The target is nucleoside 2-deoxyribosyltransferase from bacteria.

Target sequence: MSRRIYVASSWRNPKQPAVVSALREAGHEVYDFRNPFNGVPGFAWSEIDPNWEAWSAAEYRRLLTTHPIAARGFVSDLRGMQWADTCVLVLPCGRSAHLEAGWFCGAGKRCLILTQDGEEPELMALLATDICISLDEVLQALAPRMPSGSDIAEIIGPYSPGSEERIRV

Starting minibinder sequence: NDDEEALEAAYDVLFDAIDEREKAFKAVEANPGDDDLEDDLDAAVTAYIAALEPPTGGNSVLVRAMRRLRDDGREERRARRRARQ

Here is the predicted structure of the unmutated complex.
């Protein structure tokens, strides 16, 4: 079964192109931010303002929300996100890719996190559909699978709730 | 399907509106004080705001900021044009 996959990662992550290729070879359609549907990949903040590193919060908010370069970049990725039924977040990545993955989780769409050795722990990864430690696990998670009776029985196994009073964390 | 076709059409309108707004802005930047070009930019911004609403839901920080920018610009131009009379 073919899926529409939004691959979220970083421009600096050299593994991202190989993930895109592998997903396409598996028969999936892929939105790749390096080749967006509108045909214009990314931008640098310096294209909006060469002094971007000195922005106040007010300058950041004003330029982010009103500048056409930022608008085009955002709308291009939003189109890919709305088109997709699945997100694959390829670590390492920056904050923007994590926000995109979070959007998929909140939208009720599938979200697979592809992690690797050395990544800093992240509690909110529990929002994802799956946490994969290899590309093969990503491909397997996207393949059709029929649960067996033993899989269901194992998942349902005995459960005994703890105490009557919960301790705050 | 019809919902997917409607969304694709909304994005086509939106990308065109982004392009037209950018062109209108550059024209004003190259010709400061030209009333007709300023009016064209206002129209392009208005069309862009309208095109943003279907994909973003209409209450985003982006839509609200663009409305404020347009309203502030209109007030500034009215004051400047009155001062020229």
């Amino acid at each position: 079964m073919s899926r529409r996959i939004y691959v979220a990662s970083s421009w600096r992550n050299p593994k991202q192109p190989a993930v895109v290729s592998a997903l396409r070879e598996a028969g999936h359609e892929v939105y790749d931010f390096r080749n967006p549907f509108n045909g214009v990949p990314g931008f640098a903040w310096s294209e909006i303002d060469p002094n971007w590193e000195a922005w106040s919060a007010a300058e950041y908010r004003r330029l982010l929300t009103t500048h056409p370069i930022a608008a085009r970049g955002f709308v291009s990725d939003l189109r890919g996100m709305q088109w997709a039924d699945t997100c694959v977040l390829v670590l390492p990545c920056g904050r923007s890719a994590h926000l995109e993955a979070g959007w998929f989780c909140g939208a009720g769409k599938r979200c697979l996190i592809l992690t690797q050795d050395g990544e800093e722990p992240e509690l909110m990864a529990l929002l994802a559909t799956d946490i994969c430690i290899s590309l093969d696990e990503v491909l397997q998670a996207l393949a059709p699978r029929m649960p067996s009776g033993s899989d269901i029985a194992e998942i349902i196994g005995p459960y005994s709730p703890g105490s009557e009073e919960r301790i705050r964390v | 399907n019809d919902d997917e076709e409607a969304l694709e059409a909304a994005y086509d309108v939106l990308f065109d509106a982004i392009d037209e707004r950018e062109k209108a802005f550059k024209a004003v930047e190259a010709n400061p004080g030209d009333d007709d070009l300023e009016d064209d930019l206002d129209a392009a911004v208005t069309a862009y705001i309208a095109a943003l609403e279907p994909p973003t839901g209409g209450n985003s920080v982006l839509v609200r900021a663009m409305r404020r920018l347009r309203d502030d610009g209109r007030e500034e131009r009215r004051a400047r044009r009155r001062a020229r009379q």

Every structure and binding outcome here comes from computation, not experiment.

Trial 1. Phe15, in the binder's first helix, rests against the target's Asn38, Val75 and Ser76. What happens if Phe15 is swapped to Leu?

Result: The swap is predicted to be very damaging, and the starting design remains the current lead. Leucine only grazes the target's Val75, and salt bridges to its Arg4 and Arg79 disappear. The smaller side chain probably cannot cover the surface that the ring spans.

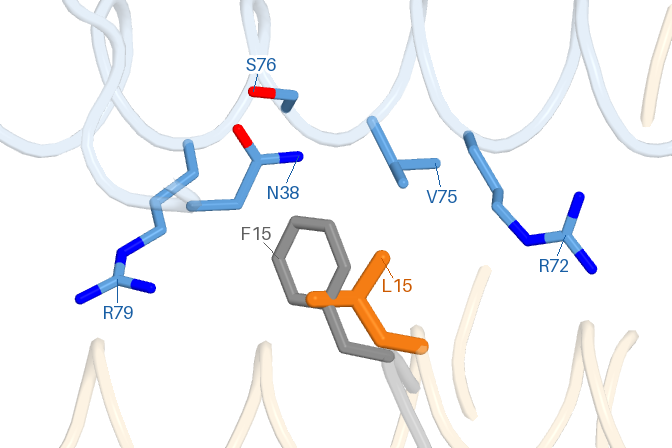
Phe15 to Leu beside the target's Asn38, Val75 and Ser76, with the old side chain gray, the new one orange and target residues blue. The close-ups each come from a single predicted structure, whose polar contacts are dashed; the text counts only contacts that most of the models share.

Trial 2. The binder's Glu4 forms a salt bridge with the target's Arg4, and its Leu14 touches the target's Val75. How do Glu4 to Tyr and Leu14 to Tyr fare together?

Result: They are expected to hurt badly. Tyr4 meets the target's Trp83 and Tyr14 still reaches Val75, but the binder's Glu22 loses its salt bridge to the target's Arg72. Added bulk may shift the helix, though neither swap can be singled out.

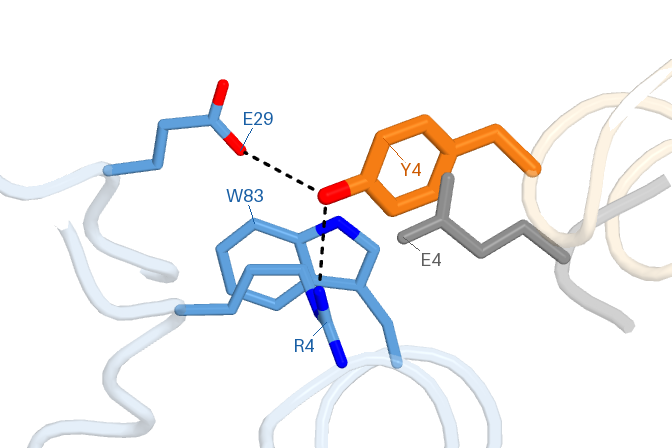
Glu4 to Tyr near the target's Arg4, Glu29 and Trp83, with the old binder laid onto the new pose.

Trial 3. The binder's Tyr11 lies against the target's Val75, Arg79 and Gln82, hydrogen bonding to Gln82 and the Arg79 backbone. What about Tyr11 to Leu plus Phe15 to Val, at the Asn38, Val75 and Ser76 patch?

Result: The pair is computed to be highly unfavorable. Leu11 stays beside the target's Arg79 and Gln82 but loses the Gln82 hydrogen bond, while Val15 makes only faint contact. Shrinking position 15 could explain much of the loss, as in trial 1.

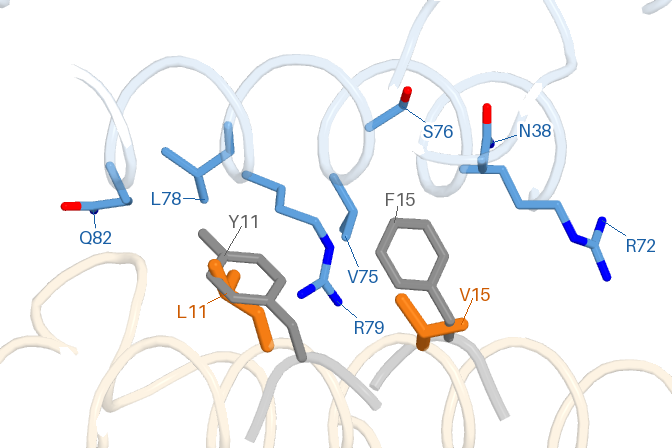
Tyr11 to Leu and Phe15 to Val, with the target's Asn38, Val75, Leu78, Arg79 and Gln82.

Trial 4. Lys26, further along the binder's first helix, has no steady contact with the target. What does Lys26 to Phe do?

Result: It is expected to help, and this design becomes the current lead. Phe26 itself only brushes the target's Ile69, but the binder's Arg21 now meets the target's Pro68, and its Phe25 meets both His67 and Pro68. The ring may help settle this end of the helix, outweighing a lost salt bridge between the binder's Glu8 and the target's Arg79.

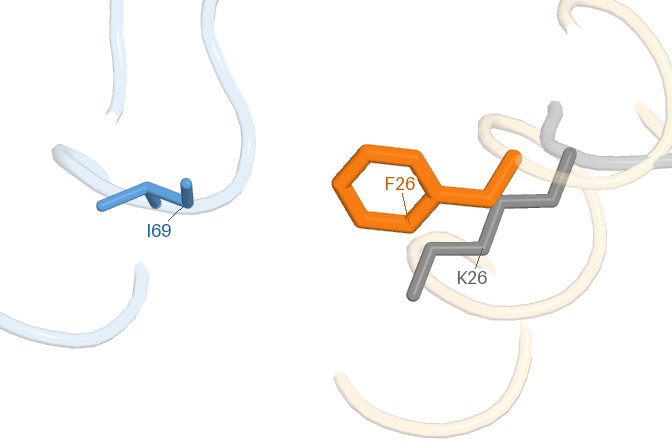
Lys26 to Phe beside the target's Ile69.

Trial 5. Phe15 covers the target's Asn38, Val75 and Ser76, while Leu69, in the binder's third helix, touches the target's Thr66. What follows from Phe15 to Asn with Leu69 to Tyr?

Result: A large loss is predicted. Tyr69 keeps the Thr66 contact, but Asn15 scarcely reaches the target's Val75 and Arg79. The missing ring is the likelier cause, although the tyrosine may contribute.

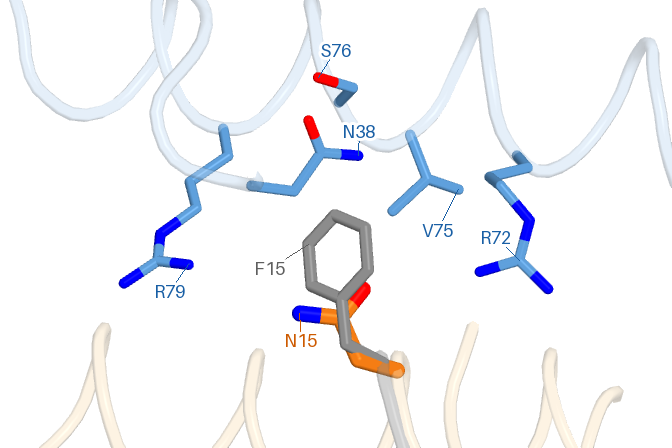
Phe15 to Asn, with the target's Asn38, Val75, Ser76 and Arg79.

Trial 6. The binder's Leu14 touches the target's Val75, and Leu62, in the third helix, touches the target's Thr65 and Phe74. What comes of Leu14 to Met and Leu62 to Asp?

Result: The combination is predicted to be severely damaging. No reliable bound arrangement emerges, so new contacts cannot be described. Placing a charge against the target's nonpolar Phe74 is a plausible cost, but the methionine's share is unknown.

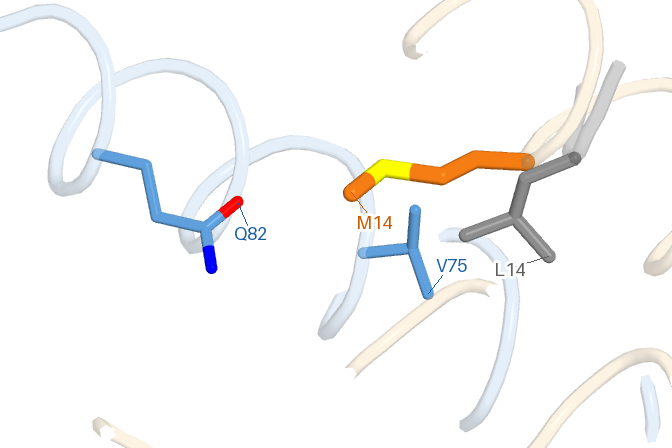
Leu14 to Met, with the target's Val75 and Gln82.

Trial 7. At those same contacts with the target's Val75, Thr65 and Phe74, how do Leu14 to Ile and Leu62 to Phe compare?

Result: These swaps are also expected to hurt badly. Ile14 nearly loses the target's Val75, while Phe62 spreads across its Ala71, Phe74 and Val75. The binder's Glu4 ends up near the like charge of the target's Glu29. Both swaps are nonpolar, so shape is the likely problem.

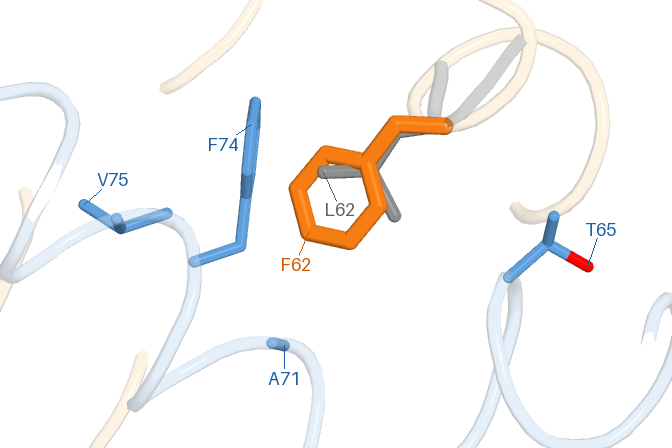
Leu62 to Phe, with the target's Thr65, Ala71, Phe74 and Val75.

Trial 8. In the current lead, the binder's Glu22 touches the target's Pro68 and forms a salt bridge with its Arg72. What is the effect of Glu22 to Tyr?

Result: It is computed to be strongly unfavorable. Tyrosine touches both residues but cannot form the salt bridge, and the binder's Tyr11 loses its hydrogen bond to the target's Arg79 backbone. Both losses may contribute.

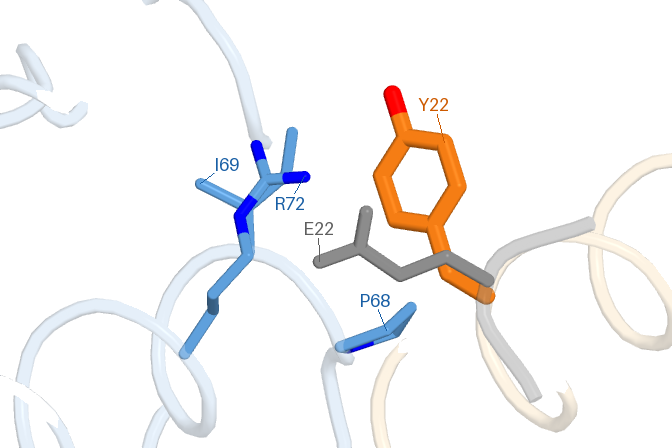
Glu22 to Tyr, with the target's Pro68, Ile69 and Arg72.

Trial 9. The binder's Leu62 sits against the target's Thr65 and Phe74. What does Leu62 to Glu do on its own?

Result: This swap is expected to hurt. Glutamate only skims the target's Thr65, Ala71 and Phe74, and the distant salt bridge to its Arg4 breaks. A carboxylate prefers water or a positive partner, so it probably suits this largely nonpolar patch poorly.

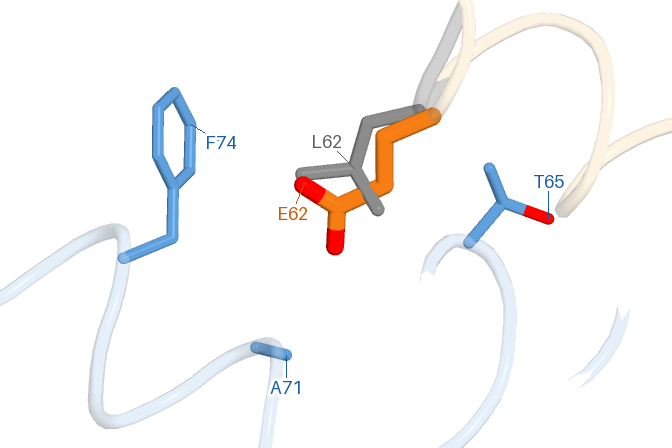
Leu62 to Glu, with the target's Thr65, Ala71 and Phe74.

Trial 10. Ile18, midway along the binder's first helix, nestles against the target's Arg72 and Val75. How does Ile18 to Gln fare?

Result: The prediction is a large loss. Gln18 keeps Arg72 but loses Val75, and the binder's Tyr11 and Leu62 come away from the target's Val75 and Thr65, respectively. A polar amide here seems to loosen the nonpolar center of the interface.

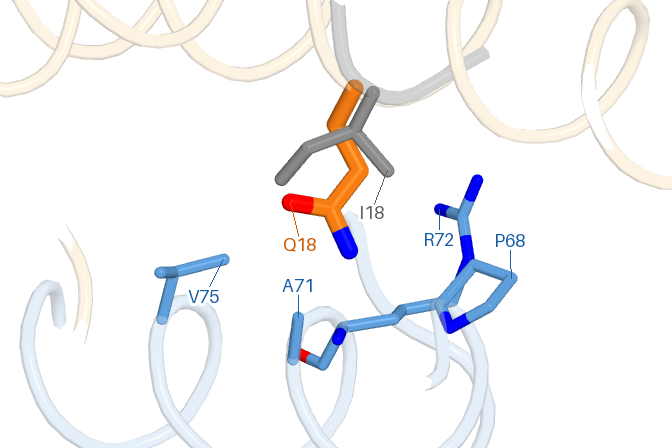
Ile18 to Gln, with the target's Pro68, Ala71, Arg72 and Val75.

Trial 11. The binder's Glu22 contacts the target's Pro68 and pairs with its Arg72. What about Glu22 to Thr?

Result: It is predicted to be very damaging. Threonine hardly reaches Pro68, the salt bridge goes, and the binder's Tyr11 again loses its bond to the target's Arg79 backbone. This short, branched side chain may lack reach, and it is also less suited to a helix.

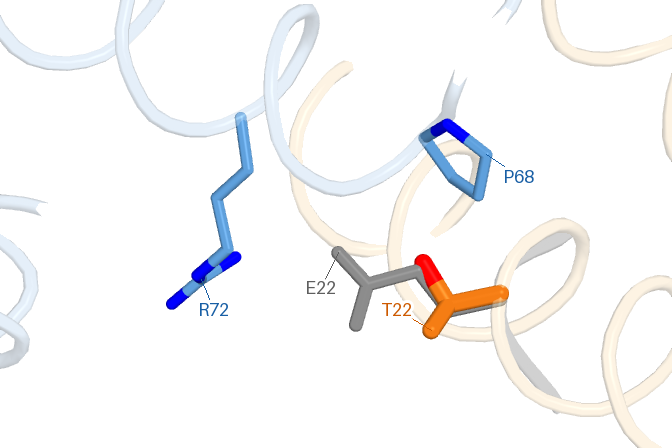
Glu22 to Thr, with the target's Pro68 and Arg72.

Trial 12. The backbone of Pro55, in the binder's second helix, hydrogen bonds to the target's Gln82, and Val61, in the third, touches the target's Thr65. What happens with Pro55 to Val and Val61 to Leu?

Result: The pair is computed to be favorable, and both swaps join the current lead. Each position keeps its contact, and the binder's Tyr11 gains a hydrogen bond to the target's Leu78 backbone. Valine and leucine generally suit helices better than the residues they replace, which may improve the fit, but the credit cannot be divided.

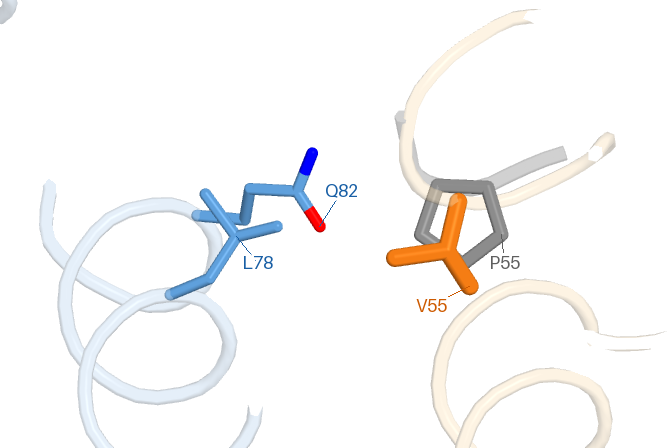
Pro55 to Val, with the target's Leu78 and Gln82.

Trial 13. The binder's Arg21 hydrogen bonds to the target's Thr66 backbone and touches its Pro68, while the binder's Phe25 touches the target's His67 and Pro68. What do Arg21 to Tyr and Phe25 to Tyr bring?

Result: Together they are predicted to be advantageous, giving a new current lead. The tyrosines keep the same partners, including the backbone hydrogen bond, so the contacts alone do not explain the gain. Aromatic rings often sit well against proline, which may matter here.

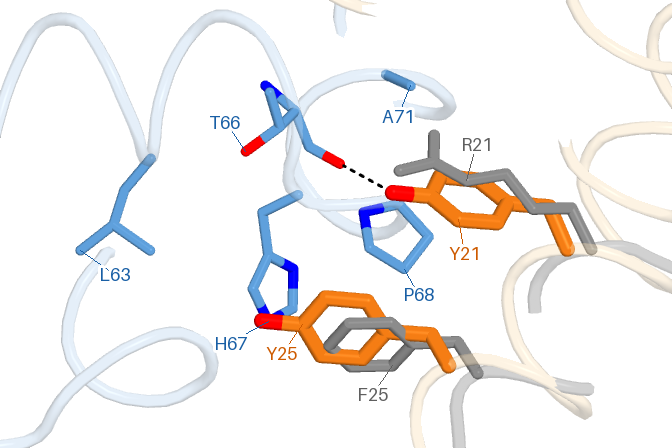
Arg21 to Tyr and Phe25 to Tyr, with the target's Thr66, His67 and Pro68.

Trial 14. The binder's Glu4 and Glu22 form salt bridges with the target's Arg4 and Arg72, and Glu22 also touches its Pro68. What follows from Glu4 to Pro and Glu22 to Lys?

Result: The swaps are predicted to be tolerated, with little change, and are not carried forward. Both salt bridges vanish, but Lys22 holds the Pro68 contact and the binder's Phe26 leans on the target's Ile69. Neither bridge appears essential in this design, so lost charge pairing is unlikely to be the whole story in trials 8 and 11.

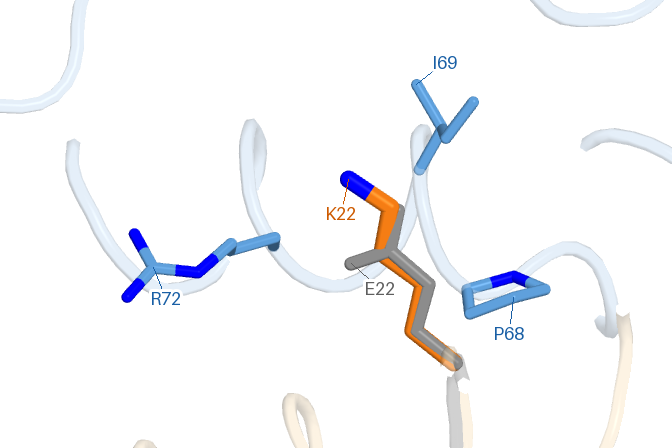
Glu22 to Lys, with the target's Pro68, Ile69 and Arg72.

Trial 15. The binder's Tyr11 touches the target's Val75, Arg79 and Gln82, hydrogen bonding to Gln82 and the Leu78 and Arg79 backbone. Its neighbor Asp12 grazes Arg79. How do Tyr11 to His and Asp12 to Asn fare?

Result: The pair is computed to be about neutral, and the current lead stands. His11 retains only the Arg79 contact and the Gln82 hydrogen bond, while Asn12 gains a hydrogen bond to Arg79. That new bond may offset what the smaller ring gives up.

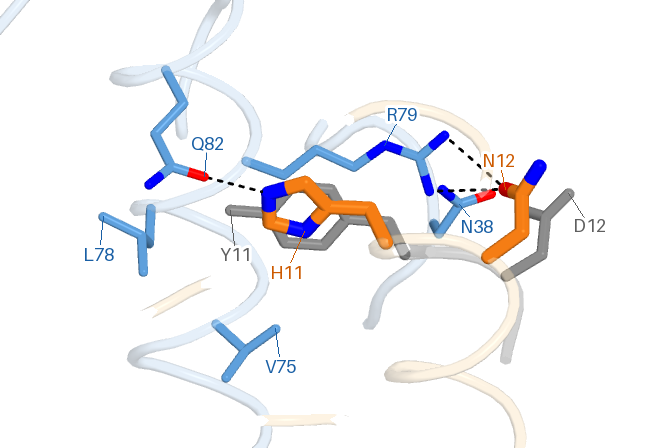
Tyr11 to His and Asp12 to Asn, with the target's Val75, Leu78, Arg79 and Gln82.

Trial 16. Thr56, in the binder's second helix, brushes the target's Leu78, and the binder's Leu62 touches the target's Thr65 and Phe74. What about Thr56 to Met with Leu62 to Val?

Result: Little difference is expected, and neither swap is kept. Val62 leaves the target's Phe74 and only skims Thr65, but Met56 now reaches Phe74. Methionine may supply the nonpolar cover that valine gives up.

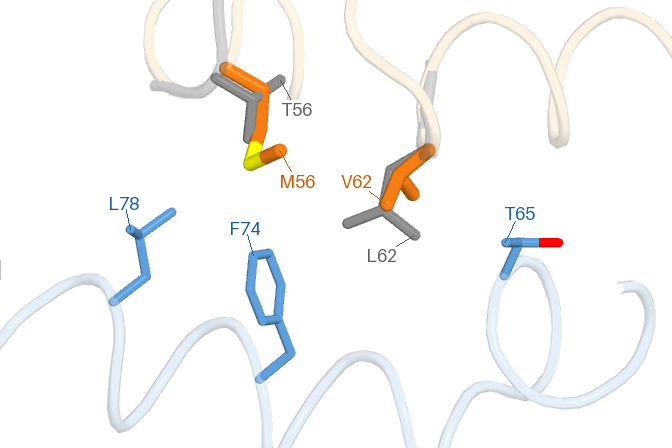
Leu62 to Val and Thr56 to Met, with the target's Thr65, Phe74 and Leu78.

Trial 17. The binder's Glu22 engages the target's Pro68 and Arg72, and its Leu61 touches the target's Thr65. What comes of Glu22 to Leu and Leu61 to Ala?

Result: The pair is computed to be unfavorable, so the current lead is unchanged. Leu22 touches the target's Pro68, Ile69 and Arg72, but Ala61 has no steady contact. Arg72 loses its salt bridges to both position 22 and the binder's Asp19, and the target's Gln82 loses its bond to the binder's Val55 backbone. Either swap could be responsible.

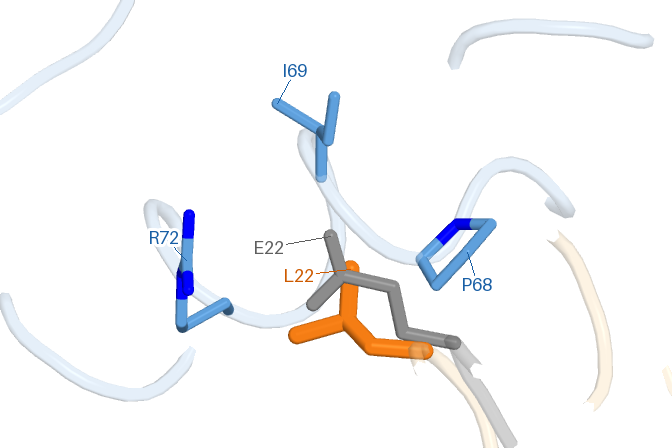
Glu22 to Leu, with the target's Pro68, Ile69 and Arg72.

The best design overall comes from trial 13 and is predicted to bind far better than the start, with a confidently modelled interface. It carries Arg21 to Tyr, Phe25 to Tyr, Lys26 to Phe, Pro55 to Val and Val61 to Leu.

Final sequence: NDDEEALEAAYDVLFDAIDEYEKAYFAVEANPGDDDLEDDLDAAVTAYIAALEPVTGGNSLLVRAMRRLRDDGREERRARRRARQ

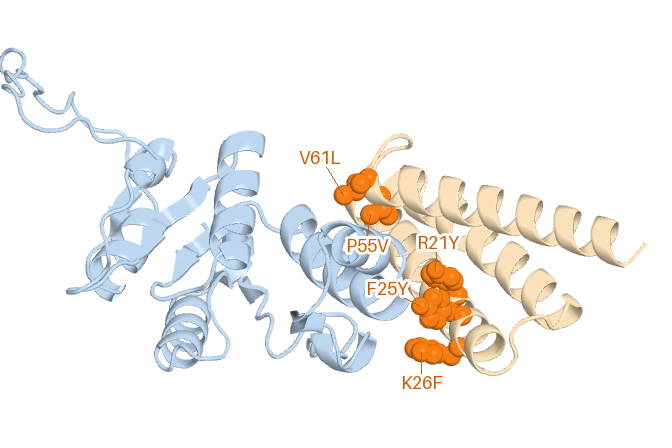
The whole final complex, with the target pale blue, the binder pale orange and side chains that differ from the start as orange spheres.

The predictions favor a nonpolar center around the target's Val75, supplied by the binder's Leu14, Phe15 and Ile18. The case is clearest for a large ring at position 15 and a nonpolar side chain at 18. Leu14 is worth keeping, though it is only ever changed alongside another residue. At one end, the predictions favor aromatic rings at binder positions 21, 25 and 26 around the target's His67 and Pro68. At the other, a ring at binder position 11 that can hydrogen bond suits the target's Arg79 and Gln82.

The target's Thr65 and Phe74 are best served by medium-sized nonpolar side chains such as the binder's Leu61 and Leu62, in a design that also has Val55. Glutamate is the safest choice at binder position 22, although lysine is tolerated in one pairing. The predictions argue against smaller side chains at 15, a polar one at 18, negative charge at 62, and tyrosine or threonine at 22.